# Exploring a minibinder for a thioredoxin family protein

The target is a thioredoxin family protein from the TACK group, possibly a single domain of it.

Target sequence: MTAKKIIVVSASWEEASKYVKKAVSELAKEMGFEVEFKEEDYEFLDKYGVKNEYGGIDIPQVFIQDKEVIKYVMSRVPLNERGQPDIDAAKKILLEAMGEKS

Starting binder: MKKSKEERLKDIEEMAEEVIEKYKERIKKSKNSPLKTEMIFSFAFTALMEEVKLKYPDIDEEEVKEIKAMFRKLFNKELKKN

Co-folded model of the target and the binder:
Amino acid sequence: MTAKKIIVVSASWEEASKYVKKAVSELAKEMGFEVEFKEEDYEFLDKYGVKNEYGGIDIPQVFIQDKEVIKYVMSRVPLNERGQPDIDAAKKILLEAMGEKS
Amino acid sequence: MKKSKEERLKDIEEMAEEVIEKYKERIKKSKNSPLKTEMIFSFAFTALMEEVKLKYPDIDEEEVKEIKAMFRKLFNKELKKN
Repeated sequence: MTAKKIIVVSASWEEASKYVKKAVSELAKEMGFEVEFKEEDYEFLDKYGVKNEYGGIDIPQVFIQDKEVIKYVMSRVPLNERGQPDIDAAKKILLEAMGEKS
Repeated sequence: MKKSKEERLKDIEEMAEEVIEKYKERIKKSKNSPLKTEMIFSFAFTALMEEVKLKYPDIDEEEVKEIKAMFRKLFNKELKKN
């Protein structure tokens, strides 16, 4: 399988970025995935980012690059039943997007 | 109780002013790039609407448009400061 890369566009001042970076960092360490962290890369967001329900682009956003193809995966770590960030759920989303099966 | 829409728009305007204050330095730093300006606007408006929907989950599309227009005015006012 050709190596795929996880790309995270984030902002260090933004709280949701903290949880997304944690999920991606942990998964990459566990699976050996390549990761690129792009701090406030607004040109990348403008080119590849998805718009939210208000018609604007939000931060953070996570993408997967497979060769020349860059594909959006998610913006927020899911919340569990207690309203807390569910890191394991985020890892499952990322694994599926990378083409891995559990 | 009957004035809920007018009262909540006033409340939402106060919430918007607080978001503008929170984003004040980022708005100031965005002045030199139209791309940065619009990105910061989008992030700040999204943050406002997340708070608004927590407090007023029944907000409709017309109200969102009104809130966005009001927020753009506040954002532009802040953008034009020093």

All structures and binding effects here are model predictions, not experimental findings.

## Step 1: tyrosine 23 to leucine, methionine 39 to tryptophan, lysine 68 to phenylalanine

Problem: In the binder, Tyr23 (first helix) touches target Trp13, Met39 (second helix) nestles against target Tyr42, Leu45, Asp46 and Ile57, and Lys68 (third helix) hydrogen-bonds to target Tyr54's backbone. Is binding lower or higher after these substitutions?

Solution: Much lower, the model predicts, and it finds no reliable complex. Tryptophan may be too bulky, and phenylalanine's side chain cannot hydrogen-bond. The starting design remains the parent, the best so far.

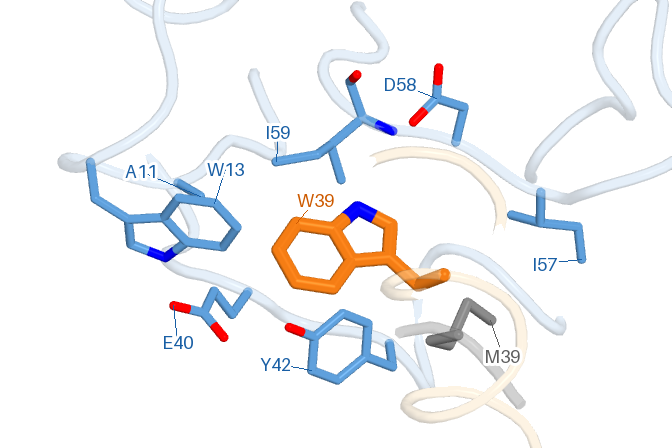
Methionine 39 to tryptophan near target Tyr42 and Ile57, with the old side chain gray, the new orange and the target blue. Here and below, any dashes link polar atoms that lie close in one sampled model; some don't hold up in repeat predictions, and the text doesn't count them.

## Step 2: arginine 26 to valine, leucine 35 to valine, phenylalanine 43 to valine

Problem: Arg26 touches target Trp13. On the second helix, Leu35 meets target Tyr42, Glu43 and Asp46, while Phe43 spans target Trp13, Tyr42 and Ile57 through Ile59. How would binding shift?

Solution: It would likely weaken. Val26 still reaches target Trp13, but Val35 keeps only target Tyr42, and Val43 only target Trp13 and Asp58. The shorter side chains probably cover too little surface.

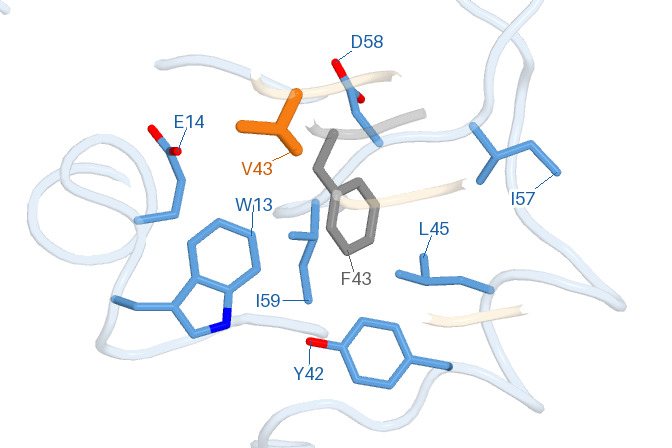
Phenylalanine 43 to valine, with target Trp13 and Asp58.

## Step 3: arginine 26 to leucine, serine 42 to tryptophan, glutamate 50 to aspartate

Problem: Arg26 rests on target Trp13, Ser42 touches target Gly56 and hydrogen-bonds to target Ile57's backbone, and Glu50 pairs with target Arg76 near target Asp58. Gain, loss or no change?

Solution: A large predicted loss. Trp42 covers target Tyr54 through Gly56, but the hydrogen bond and salt bridge disappear, and Tyr23 leaves target Trp13. The big ring may displace the helix.

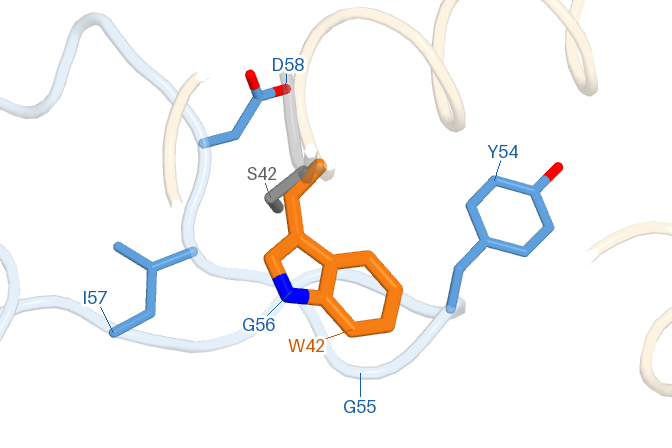
Serine 42 to tryptophan, with target Tyr54 through Asp58.

## Step 4: phenylalanine 43 to lysine, threonine 46 to asparagine, lysine 53 to proline

Problem: Phe43 lies against target Trp13 and its surroundings, Thr46 hydrogen-bonds to target Asn52, and Lys53 pairs with target Glu53 and touches target Tyr54. Could these substitutions weaken the interaction?

Solution: Yes, predicted binding falls sharply. Lys43 forms salt bridges with target Glu14 and Asp58, but Ser42 and Lys68 lose their hydrogen bonds. Pro53 forfeits a salt bridge and may distort the second helix.

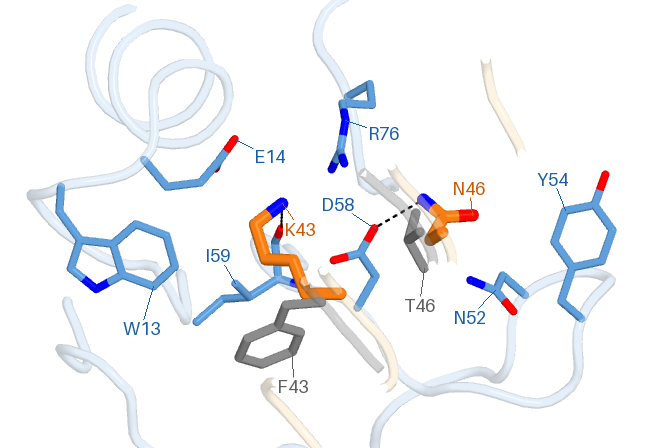
Phenylalanine 43 to lysine and threonine 46 to asparagine, with target Glu14, Asn52 and Asp58.

## Step 5: lysine 36 to leucine, methionine 39 to glutamine, phenylalanine 45 to tyrosine

Problem: Lys36 and Met39 both contact target Tyr42, and Phe45 leans on target Tyr54. Is binding lower or higher afterward?

Solution: Far lower in the prediction, with no dependable arrangement of the chains. Polar glutamine may suit the greasy patch around target Leu45 and Ile57 poorly.

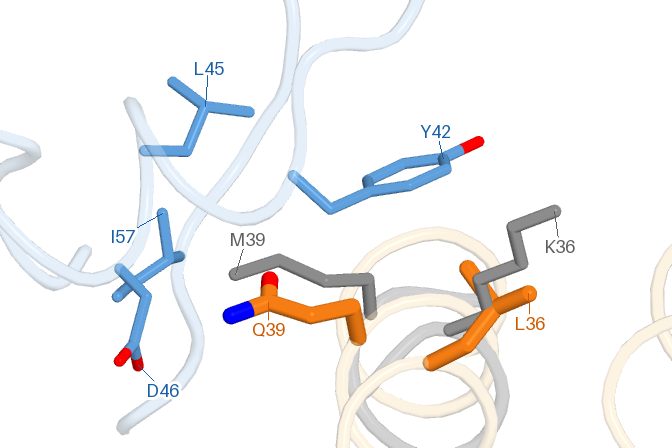
Methionine 39 to glutamine and lysine 36 to leucine, with target Tyr42 and Leu45.

## Step 6: tyrosine 23 to phenylalanine, isoleucine 40 to glutamine, phenylalanine 43 to glutamate

Problem: Tyr23 and Phe43 share target Trp13, while Ile40 grazes target Tyr42. How would binding respond?

Solution: It would likely weaken greatly, and no convincing complex emerges. Glu43 would plausibly be repelled by target Glu14 and Asp58.

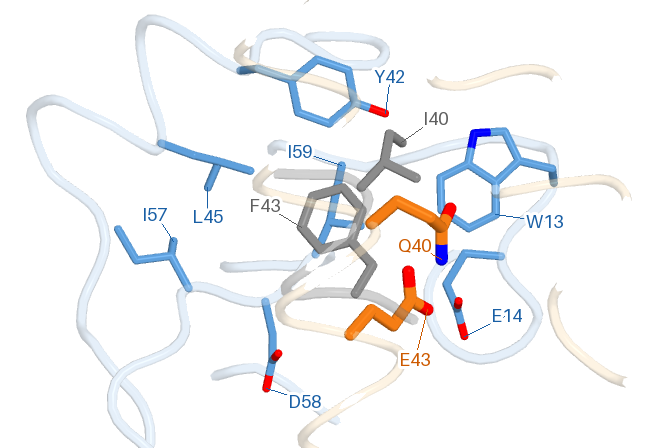
Phenylalanine 43 to glutamate and isoleucine 40 to glutamine, with target Trp13, Glu14 and Asp58.

## Step 7: methionine 39 to phenylalanine, serine 42 to methionine, phenylalanine 43 to arginine

Problem: Met39, Ser42 and Phe43 all contact target Ile57, with Phe43 also reaching target Trp13 and Asp58. Gain, loss or no change?

Solution: A predicted gain, and this design becomes the parent. Phe39 keeps methionine's partners, and Met42 touches target Gly56 without serine's hydrogen bond. Arg43 lies against target Trp13 and forms salt bridges with target Glu14 and Asp58, despite nearby target Arg76. That blend of packing and charge may help, though no substitution is tested alone.

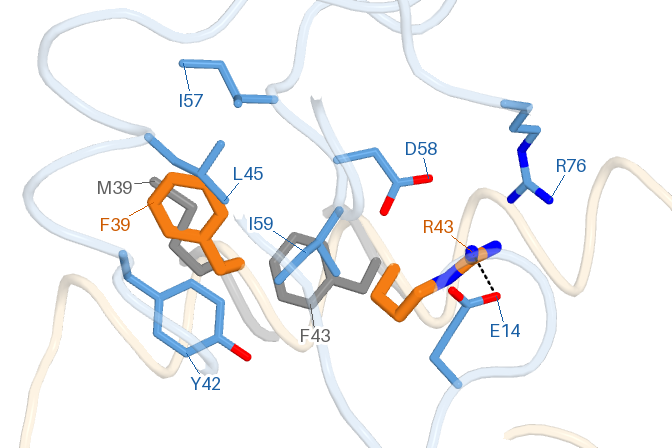
Phenylalanine 43 to arginine and methionine 39 to phenylalanine, with target Glu14, Tyr42 and Asp58.

## Step 8: leucine 35 to lysine, phenylalanine 39 to valine, methionine 42 to valine

Problem: Leu35 and Phe39 share target Tyr42 and Asp46, and Met42 covers target Gly56. Could these substitutions weaken the interaction?

Solution: Unlikely; predicted binding stays similar, and the parent is retained. Lys35 pairs with target Glu43 and Asp46, Val39 touches target Tyr42, Leu45 and Ile59, and Val42 reaches target Gly56 through Asp58. New salt bridges may offset the smaller side chains.

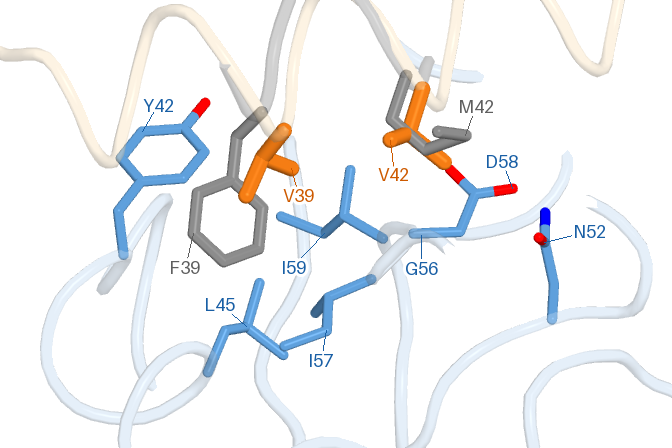
Phenylalanine 39 to valine and methionine 42 to valine, with target Tyr42, Leu45 and Gly56.

## Step 9: arginine 26 to tyrosine, lysine 36 to tyrosine, methionine 42 to alanine

Problem: Arg26, Lys36 and Met42 touch target Trp13, Tyr42 and Gly56, respectively. Does binding end up lower or higher?

Solution: Much lower, as modelled. All three contacts persist and Tyr36 adds a hydrogen bond to target Glu40, so the contacts leave this unexplained.

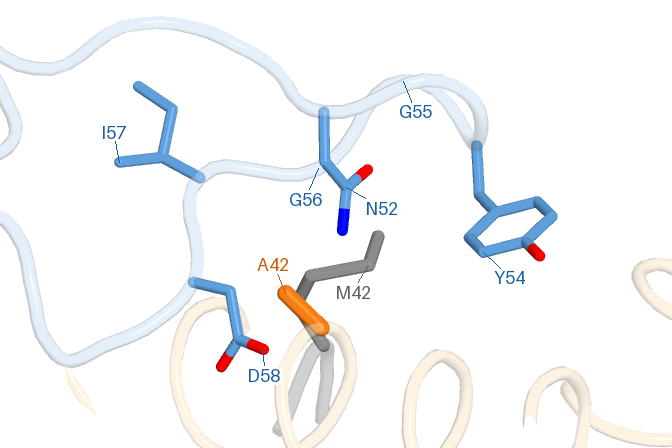
Methionine 42 to alanine, with target Gly56 and Ile57.

## Step 10: glutamate 17 to isoleucine, isoleucine 40 to methionine, methionine 42 to glutamine

Problem: Glu17, in the first helix, has no lasting target contact. Ile40 now touches target Trp13, and Met42 meets target Gly56. How would binding shift?

Solution: It would probably weaken. The replacements keep the same partners, but target Tyr54 loses a hydrogen bond from Lys53 and contact with Val64, suggesting a looser hold on its loop.

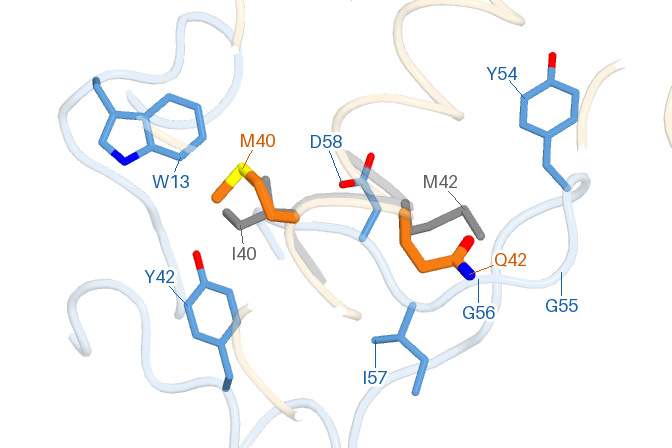
Methionine 42 to glutamine and isoleucine 40 to methionine, with target Trp13 and Gly56.

## Step 11: arginine 26 to glutamine, lysine 36 to valine, methionine 42 to arginine

Problem: Arg26 sits against target Trp13, Lys36 against target Tyr42, and Met42 against target Gly56. Gain, loss or no change?

Solution: A large predicted loss, with no trustworthy structure to explain it. As in step 9, Arg26 and Lys36 are both gone, hinting that one or both matter.

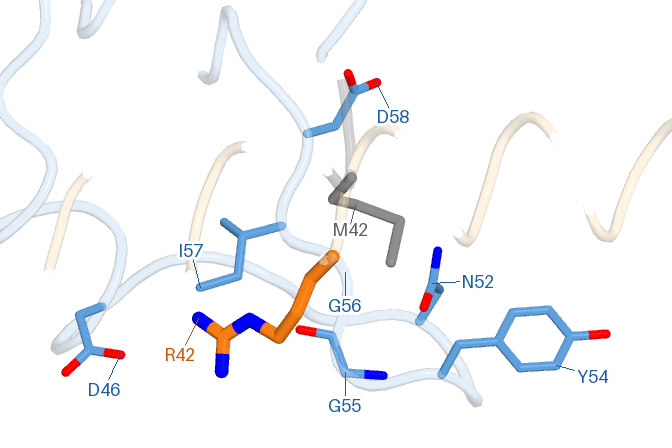
Methionine 42 to arginine, with target Gly56 and Asp58.

## Step 12: arginine 43 to tyrosine, threonine 46 to arginine, glutamate 50 to leucine

Problem: Arg43 pairs with target Glu14 and Asp58, Thr46 hydrogen-bonds to target Asn52, and Glu50 pairs with target Arg76. Could these substitutions weaken the interaction?

Solution: Yes, they likely do. Tyr43 hydrogen-bonds to target Glu14, and Arg46 takes over target Asp58. However, Arg46 lies near target Arg76, which Leu50 cannot neutralize, so repulsion may contribute. Lys68 also loses its hydrogen bond.

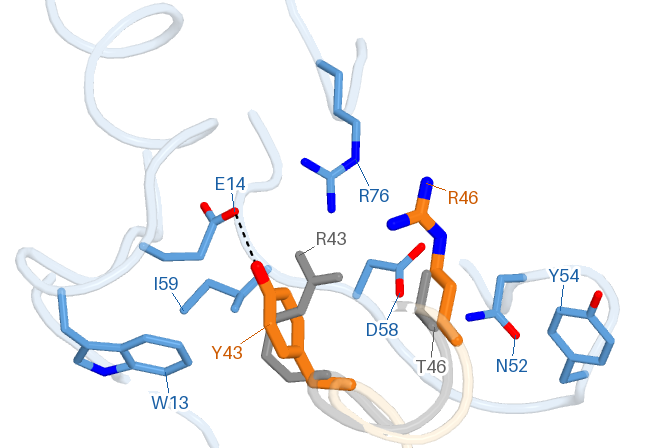
Arginine 43 to tyrosine and threonine 46 to arginine, with target Glu14, Asp58 and Arg76.

## Step 13: phenylalanine 39 to isoleucine, methionine 42 to leucine, arginine 43 to tyrosine

Problem: Phe39 covers the patch around target Leu45, Met42 touches target Gly56, and Arg43 bridges target Glu14 and Asp58. Is binding lower or higher afterward?

Solution: Far lower, by prediction. Leu42 gains a backbone hydrogen bond to target Ile57, but Tyr23, Glu50 and Lys68 lose contacts. Uncharged Tyr43 again gives up arginine's salt bridges, a plausible shared cost.

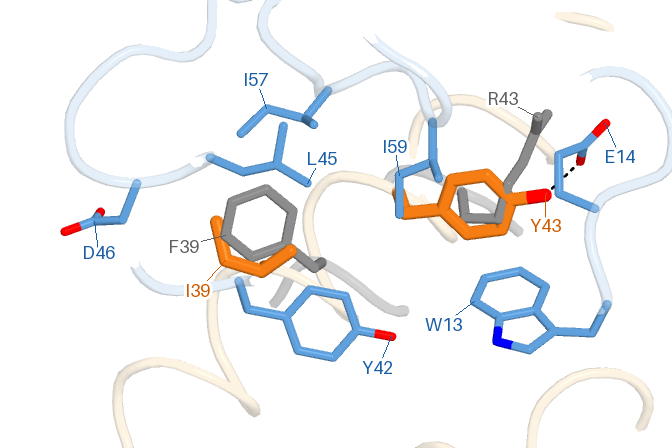
Arginine 43 to tyrosine and phenylalanine 39 to isoleucine, with target Glu14 and Leu45.

## Step 14: arginine 26 to tryptophan, phenylalanine 39 to tryptophan, methionine 42 to histidine

Problem: Arg26 touches target Trp13, Phe39 sits among target Tyr42, Leu45 and Ile57, and Met42 meets target Gly56. How would binding change?

Solution: It would likely weaken greatly. As with the earlier Trp39 design, the model cannot place the binder reliably, perhaps because of crowding.

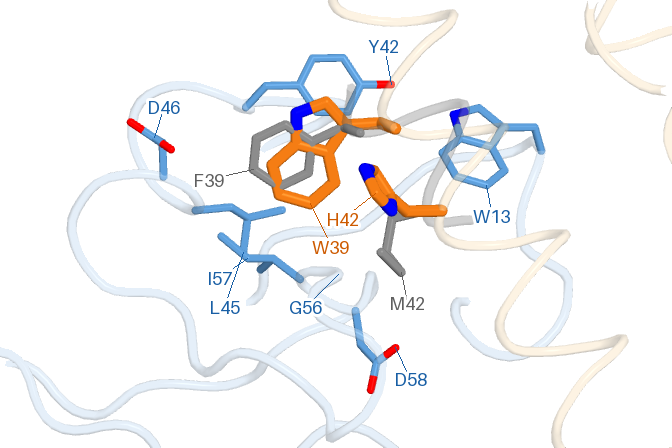
Phenylalanine 39 to tryptophan and methionine 42 to histidine, with target Tyr42 and Gly56.

## Step 15: phenylalanine 39 to methionine, phenylalanine 45 to tryptophan, threonine 46 to asparagine

Problem: Phe39 contacts the target Tyr42 patch, Phe45 and Thr46 touch target Tyr54, and Thr46 hydrogen-bonds to target Asn52. Gain, loss or no change?

Solution: Essentially no predicted change, so the parent stays. Met39 keeps most contacts, while Trp45 and Asn46 add hydrogen bonds to the backbone of target Tyr54 and Ile57, respectively. These may balance the salt bridges that Glu50 and Lys53 lose.

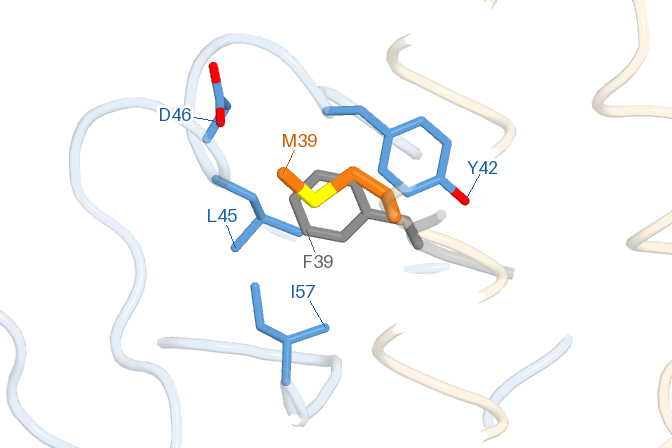
Phenylalanine 39 to methionine, with target Tyr42, Leu45 and Asp46.

## Step 16: methionine 1 to serine, proline 34 to alanine, glutamate 38 to arginine

Problem: Met1 begins the binder, and Pro34 and Glu38 lie in its second helix. None consistently touches the target. Could these substitutions weaken the interaction?

Solution: Unlikely; they are predicted to strengthen it, giving a new parent. Arg38 forms a salt bridge with target Asp46. This only new contact is the likeliest explanation, although Ala34 might also steady the helix.

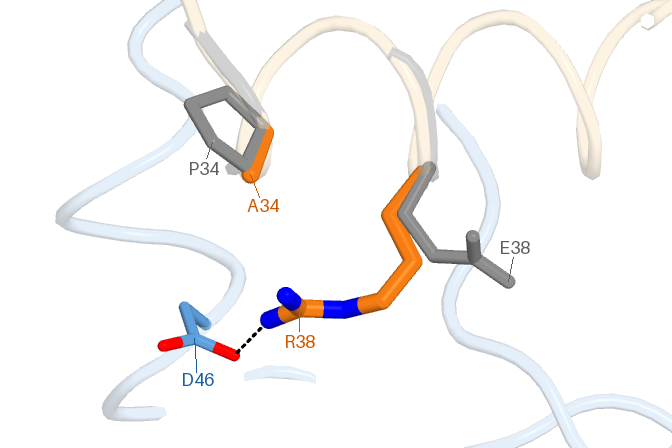
Glutamate 38 to arginine and proline 34 to alanine, with target Asp46.

## Step 17: arginine 26 to lysine, valine 64 to isoleucine, lysine 80 to asparagine

Problem: Arg26 touches target Trp13. On the third helix, Val64 touches target Tyr54, while Lys80 has no regular partner. Is binding lower or higher afterward?

Solution: Neither; the prediction is essentially the same, and the parent is kept. Lys26 and Ile64 preserve the contacts, probably because they resemble their predecessors.

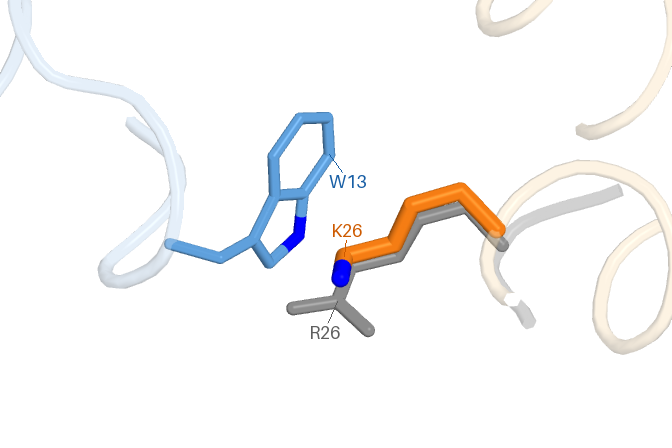
Arginine 26 to lysine, with target Trp13.

## Step 18: arginine 26 to leucine, leucine 35 to phenylalanine, phenylalanine 45 to tyrosine

Problem: Arg26 meets target Trp13, Leu35 spans target Tyr42, Glu43 and Asp46, and Phe45 meets target Tyr54. How would binding shift?

Solution: It would likely weaken considerably. Leu26 and Tyr45 keep their partners, but Phe35 retains only target Glu43. Phe39 moves from target Asp46 toward target Trp13, which Tyr23 leaves, suggesting a disturbed fit.

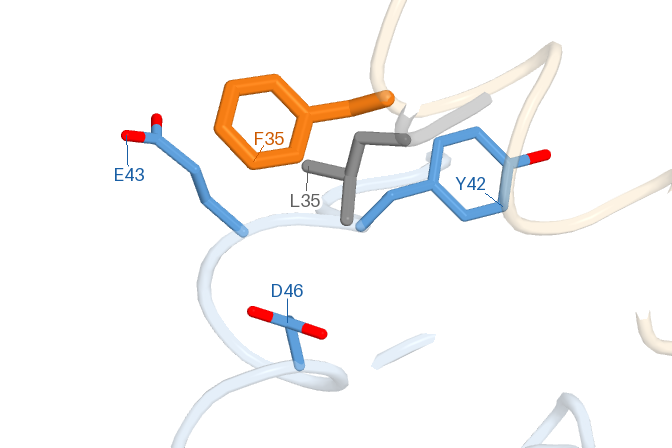
Leucine 35 to phenylalanine, with target Tyr42, Glu43 and Asp46.

## What this target wants

The best design comes from step 16 and also carries the substitutions of step 7. Its predicted binding is far better than the starting design's, with a confidently modelled interface.

Final binder: SKKSKEERLKDIEEMAEEVIEKYKERIKKSKNSALKTRFIFMRAFTALMEEVKLKYPDIDEEEVKEIKAMFRKLFNKELKKN

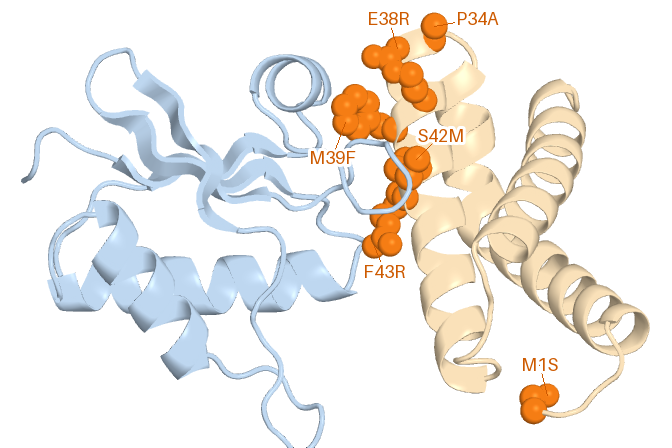
The final complex, with the target pale blue, the binder pale orange and substituted side chains as orange spheres.

The binder's second helix carries most of the interface. The predictions favor a hydrophobic residue at position 39 against target Tyr42, Leu45 and Ile57: phenylalanine, with methionine or valine tolerated in some combinations. They also favor arginine at 43, facing target Glu14 and Asp58, and at 38, facing target Asp46. Position 35 accommodates leucine or lysine, and position 42 methionine or valine.

Around that core, the modelled complex holds target Trp13 with Tyr23, Ile40 and a long, positive residue at 26. It surrounds target Tyr54 with Phe45, Met49, Lys53, Val64 and Lys68, while threonine or asparagine at 46 hydrogen-bonds to target Asn52.

The predictions disfavor tryptophan or glutamine at 39, glutamate or tyrosine at 43, rings at 42, proline at 53, and replacing Lys36. Because substitutions always come in groups, each preference remains an inference.